# Nanobody mutations against a HicB family antitoxin

The target was a type II toxin-antitoxin system HicB family antitoxin from Actinomycetota.

Target sequence: MTEYTIVIEEAGTNLAGYVIGLDGVITTGNTVDQVIENMREAIPFHLEGMGLHGDQRPRALPIVKTIQIAS

Starting nanobody, numbered sequentially: QVQLVESGGGLVQAGGSLRLSCAASGATFSDEYMTWFRQAPGKEREFVAAVRGSRYALTYLPSVKGRFTISRDNAKNTVYLQMSSLKPEDTAVYYCGGEEKGKPINEEEYKYWGQGTQVTVSS

A model of the two together, with the target as the first chain:
Amino acid sequence: MTEYTIVIEEAGTNLAGYVIGLDGVITTGNTVDQVIENMREAIPFHLEGMGLHGDQRPRALPIVKTIQIAS
Amino acid sequence: QVQLVESGGGLVQAGGSLRLSCAASGATFSDEYMTWFRQAPGKEREFVAAVRGSRYALTYLPSVKGRFTISRDNAKNTVYLQMSSLKPEDTAVYYCGGEEKGKPINEEEYKYWGQGTQVTVSS
Repeated sequence: MTEYTIVIEEAGTNLAGYVIGLDGVITTGNTVDQVIENMREAIPFHLEGMGLHGDQRPRALPIVKTIQIAS
Repeated sequence: QVQLVESGGGLVQAGGSLRLSCAASGATFSDEYMTWFRQAPGKEREFVAAVRGSRYALTYLPSVKGRFTISRDNAKNTVYLQMSSLKPEDTAVYYCGGEEKGKPINEEEYKYWGQGTQVTVSS
């Protein structure tokens, strides 16, 4: 089981997701759960297309923080 | 009968742009990936980009991400590859591949292939 960090943002009328540390995979959906479910399919497809099978090791999980800046 | 026809290739200088098209007939691919591959002389066929319409997903070869955009027009049953910032290493025959709805059982995952379109990027 390999973990991936997904970033999901608003994309006009729906949501879009991308993977930190894995360039080239983008999914959309109307809900966060849809974006994630589409990622469960798209990530393996991408890796297969790149010739990267399940024995590769991803880099360490990123550290994600939120900070506030006075406006 | 399913047919895929690529077009839009040509000769372009480095830094230039091209838009490739893949027109599909005889079947819909709305629930499957439609994929662009490329093959340079003396090299193996290489994955470039794919799009899945019903479960919107895009995937790109990292070396083309940000330069190439795959898109799909379901009304025209056509897939596009917009290529920009082209480099001599992008020179290849570009192929469009697709599966019919309902995954094939045999080893030929991309059952249908176009004839290819030549892209040549001069330095």

All structures and binding outcomes were computational predictions, and none was measured experimentally.

## 1. Y33→R, L58→A, T59→V, Y110→F

Together, these nanobody mutations were predicted to be deleterious. In the parent sequence, Y33 (CDR1) hydrogen-bonded to target E41 and packed against E41 and F45, which Y110 (CDR3) grazed. In CDR2, L58 paired its backbone with target I26, and T59 hydrogen-bonded to target H46, which a valine side chain cannot do. The variant had no reliable pose, and no single cause could be assigned.

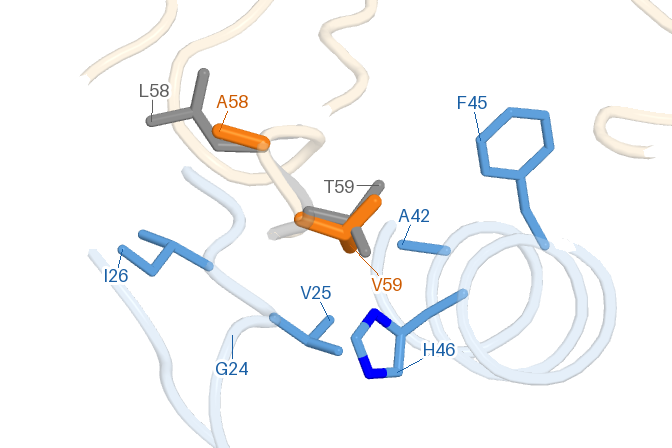
T59→V and L58→A overlaid on the parent pose near target I26, F45 and H46, with old side chains gray, new ones orange and target residues blue. Dashes in these pictures mark polar contacts in a single prediction; the text follows the consensus of the predictions, so the two can differ.

## 2. Y110→V

Alone, Y110→V was predicted to be deleterious, leaving the binding mode uncertain. The tyrosine's marginal contact with target F45 did not explain this, although its ring may have supported the shape of CDR3.

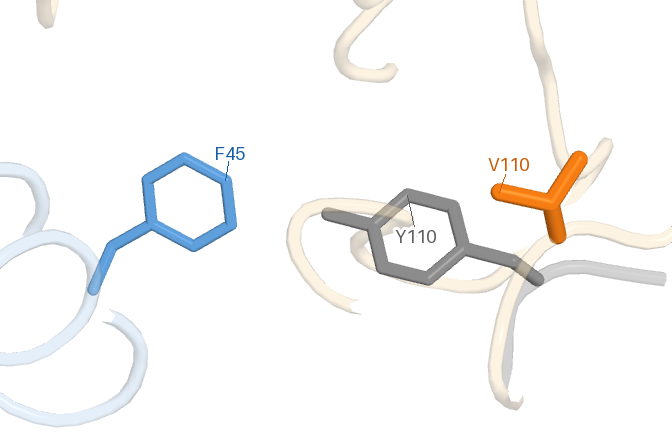
Y110→V beside target F45.

## 3. Y33→N

The prediction for Y33→N was deleterious, with no dependable pose. Asparagine can form hydrogen bonds, but probably lacked the reach and ring surface to engage target E41 and F45 together.

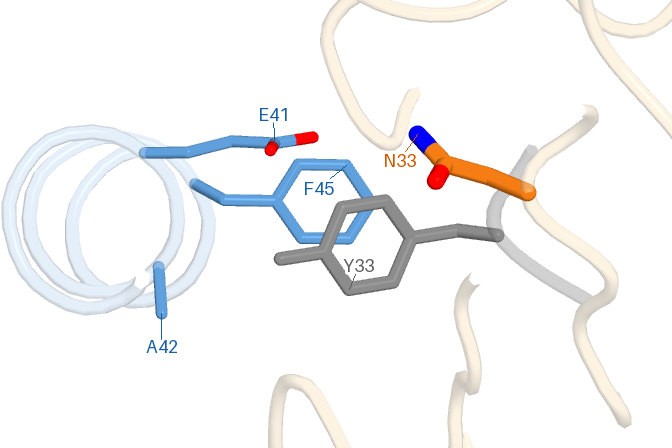
Y33→N near target E41, A42 and F45.

## 4. I105→P

I105→P in CDR3 was predicted to be beneficial and entered the parent sequence. Isoleucine had made no persistent target contact, whereas proline packed against F45, E48 and G49 on the target helix. Its compact, rigid ring plausibly fitted the space left by that glycine and steadied the loop.

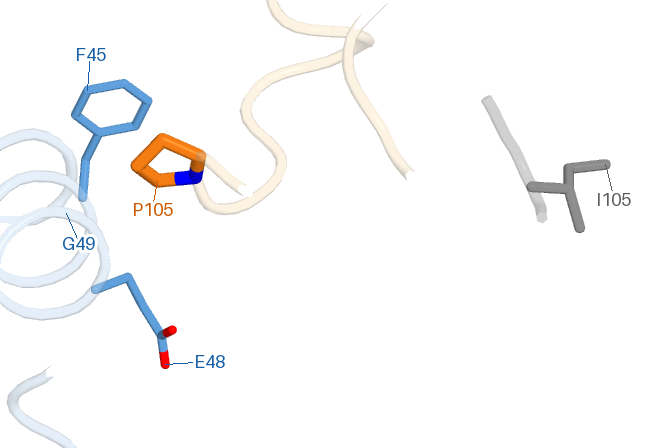
I105→P near target F45, E48 and G49, with the earlier binder overlaid on the new pose.

## 5. Y33→I, L58→S, P104→S, P105→Y

This combination was predicted to be strongly deleterious. It removed the Y33 ring and both CDR3 prolines, of which P104 had rested against target E48 and P105 against F45, E48 and G49. A looser loop may have contributed, but no reliable pose emerged to show this.

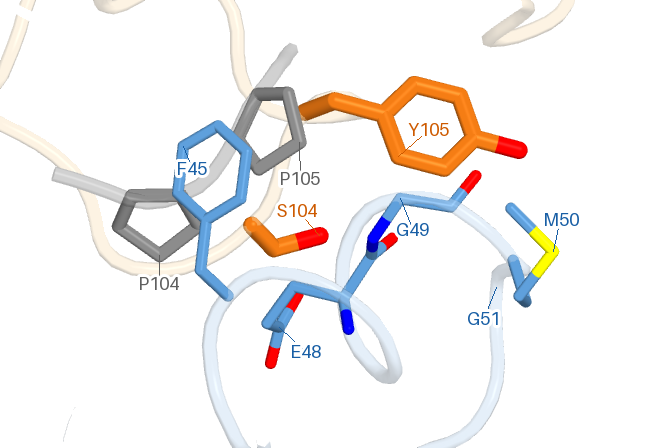
P105→Y and P104→S overlaid on the parent pose near target F45, E48 and G49.

## 6. R55→H, T59→Q, G102→R, P105→V

A strongly deleterious effect was predicted for these mutations. In the parent, R55 (CDR2) made a backbone hydrogen bond to target T28, T59 fitted against target F45 and H46, and G102 (CDR3) brushed target E41. Larger residues at 59 and 102, or loss of the P105 ring, could explain the variant's uncertain placement.

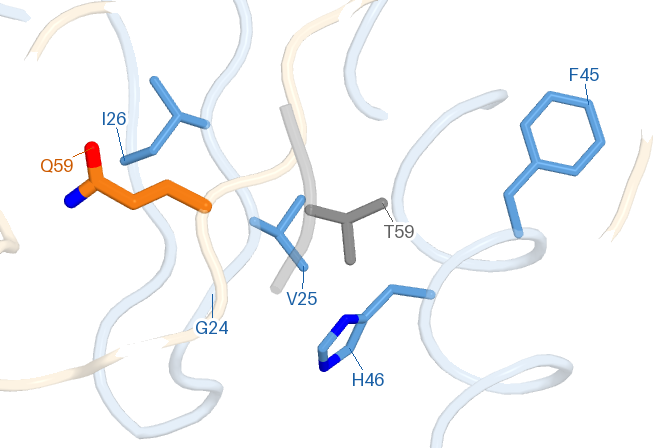
T59→Q near target V25, F45 and H46.

## 7. Y33→H, A57→V, L58→Y

These mutations were also predicted to be strongly deleterious, and no convincing complex formed. Histidine may have been too short to replace Y33 at target E41 and F45. The other changes enlarged A57 (CDR2), which lightly touched target I26, T27 and A42, and L58, whose backbone paired with I26; their effects could not be separated.

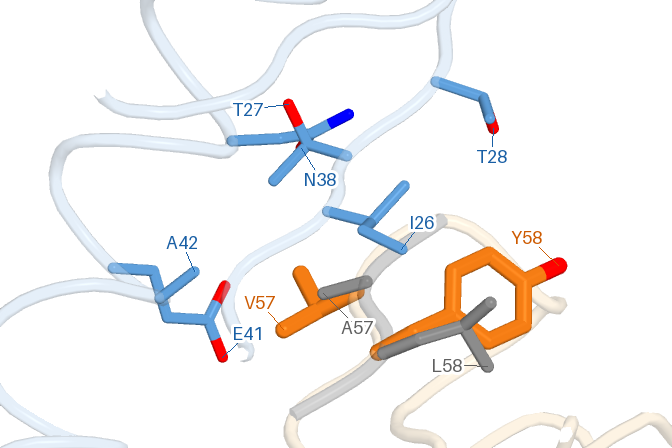
A57→V and L58→Y near target I26, T27 and A42.

## 8. R52→G, A57→S, L58→Y, P105→G

The modelled effect of this set was strongly deleterious, with no trustworthy pose. Glycine could supply neither the salt bridge from R52 (CDR2) to target E41 nor the helix packing of P105. Either loss might have mattered, as might the changes at 57 and 58 beside the target strand.

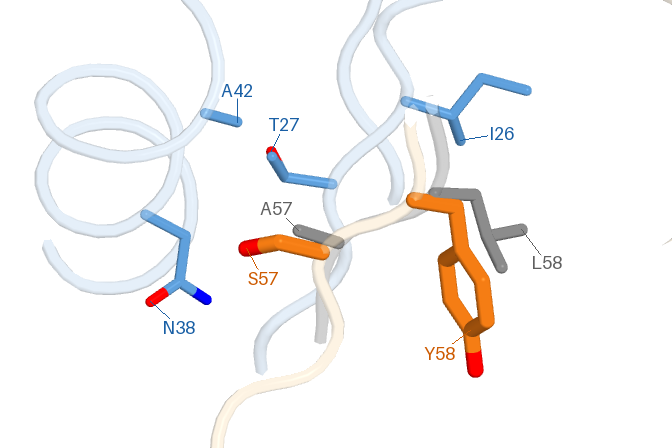
L58→Y and A57→S near target I26, T27 and A42.

## 9. R52→A, Y56→F, A57→V, T59→E

These CDR2 mutations were predicted to be strongly deleterious and left the pose unresolved. The R52 salt bridge to target E41 was again removed, and a negative charge replaced the threonine against target F45 and H46. Y56→F seemed a less likely cause, since Y56 bound target T28 through its backbone.

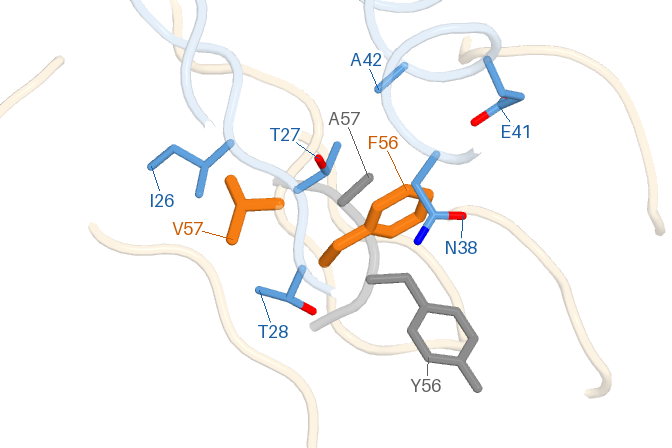
Y56→F and A57→V overlaid on the parent pose near target T27, T28 and A42.

## 10. G53→T, Y56→G, A57→I, N106→R

Predicted to be beneficial, this variant became the parent sequence. I57 packed against target E41 and A42, apparently filling space that alanine had left. R106 (CDR3) formed a salt bridge with target E48, where asparagine had made no lasting contact. G56 kept the backbone bond to target T28, while position 53 stayed off the interface. The unchanged R55 gained hydrogen bonds to target N38 and a salt bridge to E41. No mutation could be credited alone.

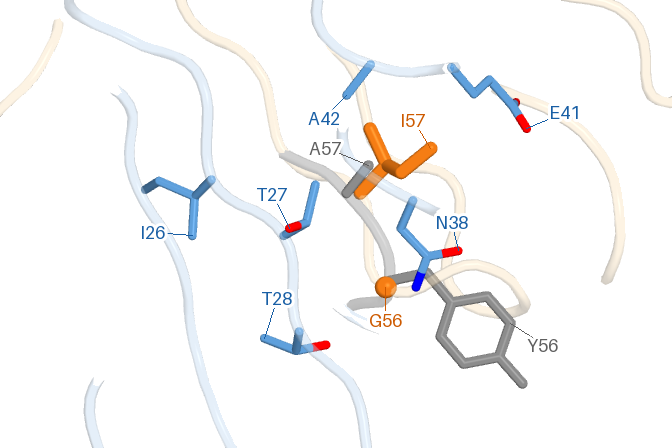
A57→I and Y56→G near target T28, N38, E41 and A42.

## 11. E32→S, S54→T, P104→R

This set was predicted to be beneficial and was carried forward. P104 had by then only grazed target F45, whereas R104 formed another salt bridge to target E48, a plausible but unisolated source of the gain. Positions 32 (CDR1) and 54 (CDR2) made no steady contact before or after. Framework F47 gained packing against target F45, and R55 and I57 against target N38, although R55 lost its backbone bond to N38.

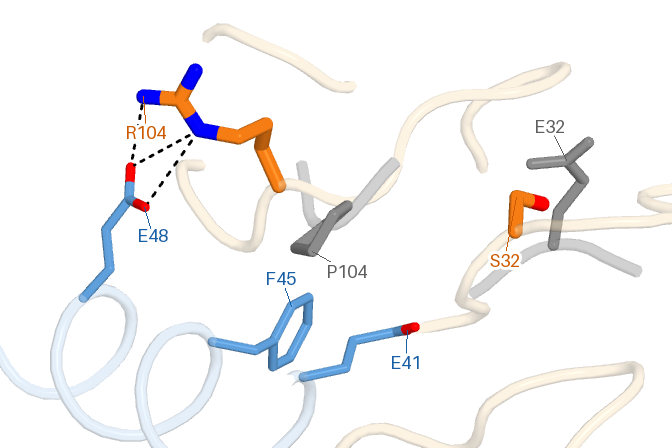
P104→R and E32→S with target E41, F45 and E48.

## 12. M34→I

M34→I in CDR1 was predicted to be neutral and was not retained. Neither hydrophobic side chain engaged the target, consistent with the lack of change.

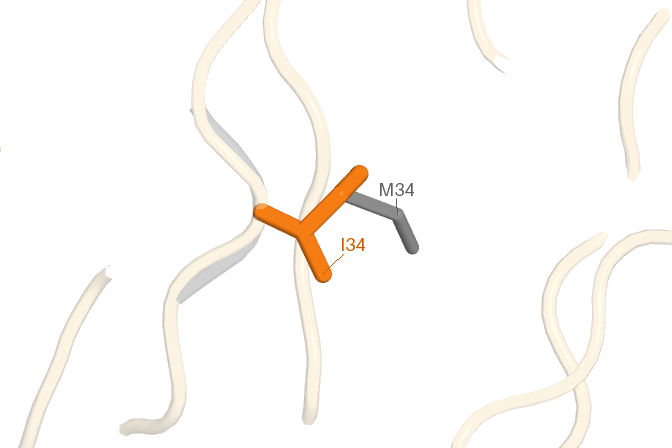
M34→I, with no target residue close enough to show.

## 13. S32→A, Y33→W, R55→K

The prediction for these mutations was neutral, so the parent sequence was kept. W33 reproduced tyrosine's hydrogen bond to target E41 and its packing against E41 and F45, suggesting that another large aromatic hydrogen-bond donor could serve. K55 kept the E41 salt bridge but lost target N38, and position 32 remained out of contact. In the framework, P62 and K65 gained contacts with target D23, while F47 lost target F45.

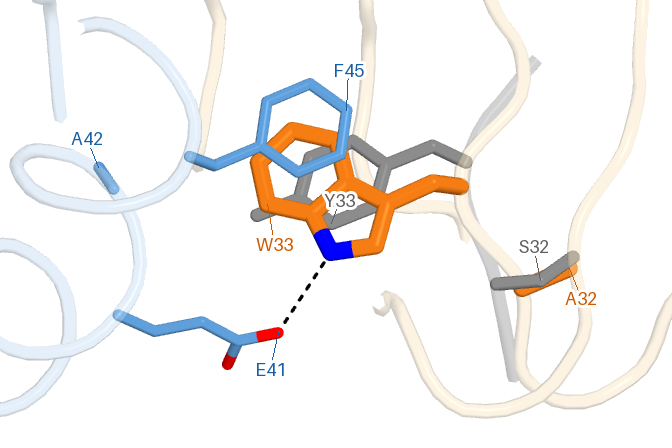
Y33→W and S32→A with target E41, A42 and F45.

## 14. E99→L

E99→L in CDR3 was predicted to be beneficial and joined the parent sequence. Glutamate had made no stable target contact, whereas leucine packed against target F45. A nonpolar side chain probably suited this aromatic surface better, and removing a negative charge may also have helped opposite an acidic helix.

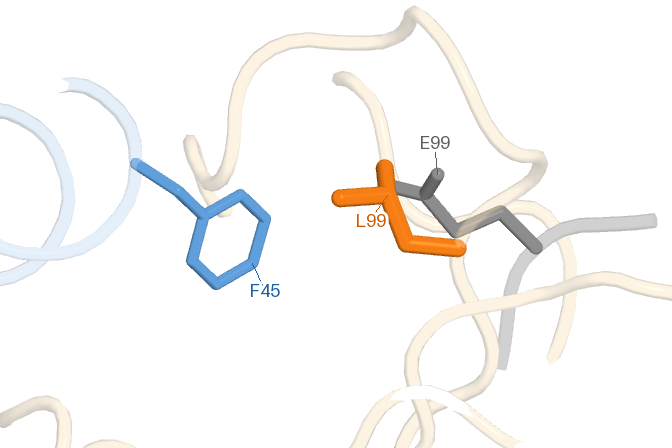
E99→L beside target F45.

## 15. Y33→K, R55→E, G56→P, Y110→W

Combined, these mutations were predicted to be strongly deleterious, and no credible pose remained. R55→E reversed a charge paired with target E41, and G56→P restricted a backbone bonded to target T28. The variant also lost the Y33 ring and enlarged Y110 at the edge of target F45. Any of these could have contributed.

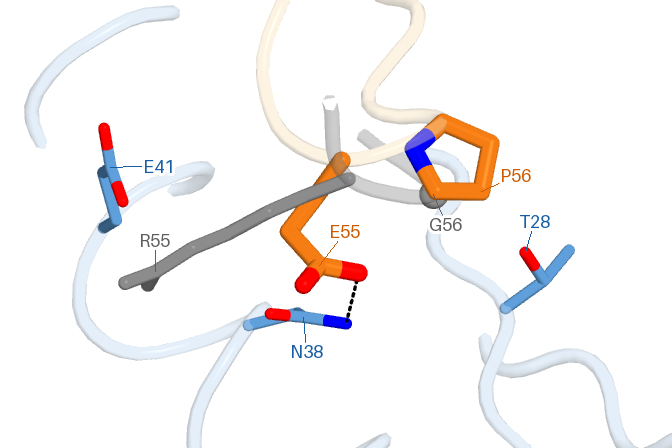
G56→P and R55→E near target T28, N38 and E41.

## 16. K111→A

A neutral effect was predicted for K111→A in CDR3, and it was not adopted. Neither residue contacted the target steadily, suggesting that positive charge mattered little away from the target's glutamates.

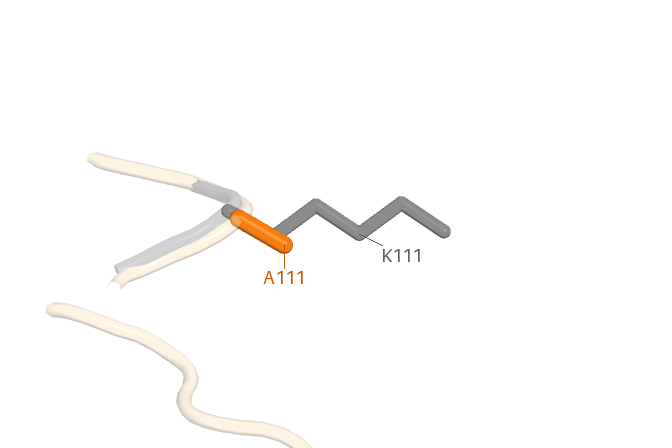
K111→A, with no target residue within drawing range.

## Final design and target preferences

The best design was variant 14, which carried E32→S, G53→T, S54→T, Y56→G, A57→I, E99→L, P104→R, I105→P and N106→R. Its interface was confidently modelled, and it was predicted to bind far better than the starting nanobody.

Final sequence: QVQLVESGGGLVQAGGSLRLSCAASGATFSDSYMTWFRQAPGKEREFVAAVRTTRGILTYLPSVKGRFTISRDNAKNTVYLQMSSLKPEDTAVYYCGGLEKGKRPREEEYKYWGQGTQVTVSS

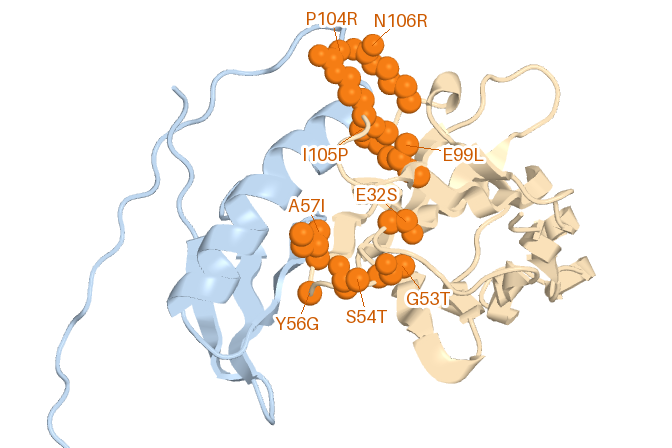
The final complex, with the target pale blue, the binder pale orange and side chains that differ from the start as orange spheres.

The predictions favored a binder that paired with the target's strand and covered the adjacent helix. Binder positions 56, 58 and 60 made backbone bonds to target T28, I26 and G24, and glycine sufficed at 56. Target F45 anchored a largely nonpolar patch, surrounded by binder Y33, F47, A50, T59, L99 and P105, while binder F47, L61 and P62 covered target M50. Leucine at 99 and proline at 105 were each favored individually, and isoleucine at 57 fitted against target A42.

The helix's glutamates were matched by positive side chains: binder R52 and R55 at target E41, and R104 and R106 at E48. Binder position 33 appeared to need a large aromatic hydrogen-bond donor, either tyrosine or tryptophan.

The clearest changes to avoid, according to the predictions, were Y33→N and Y110→V. Removing R52, making 55 acidic, placing proline at 56, or replacing L58, T59 or P105 also appeared unfavorable, although these were tested only in combination.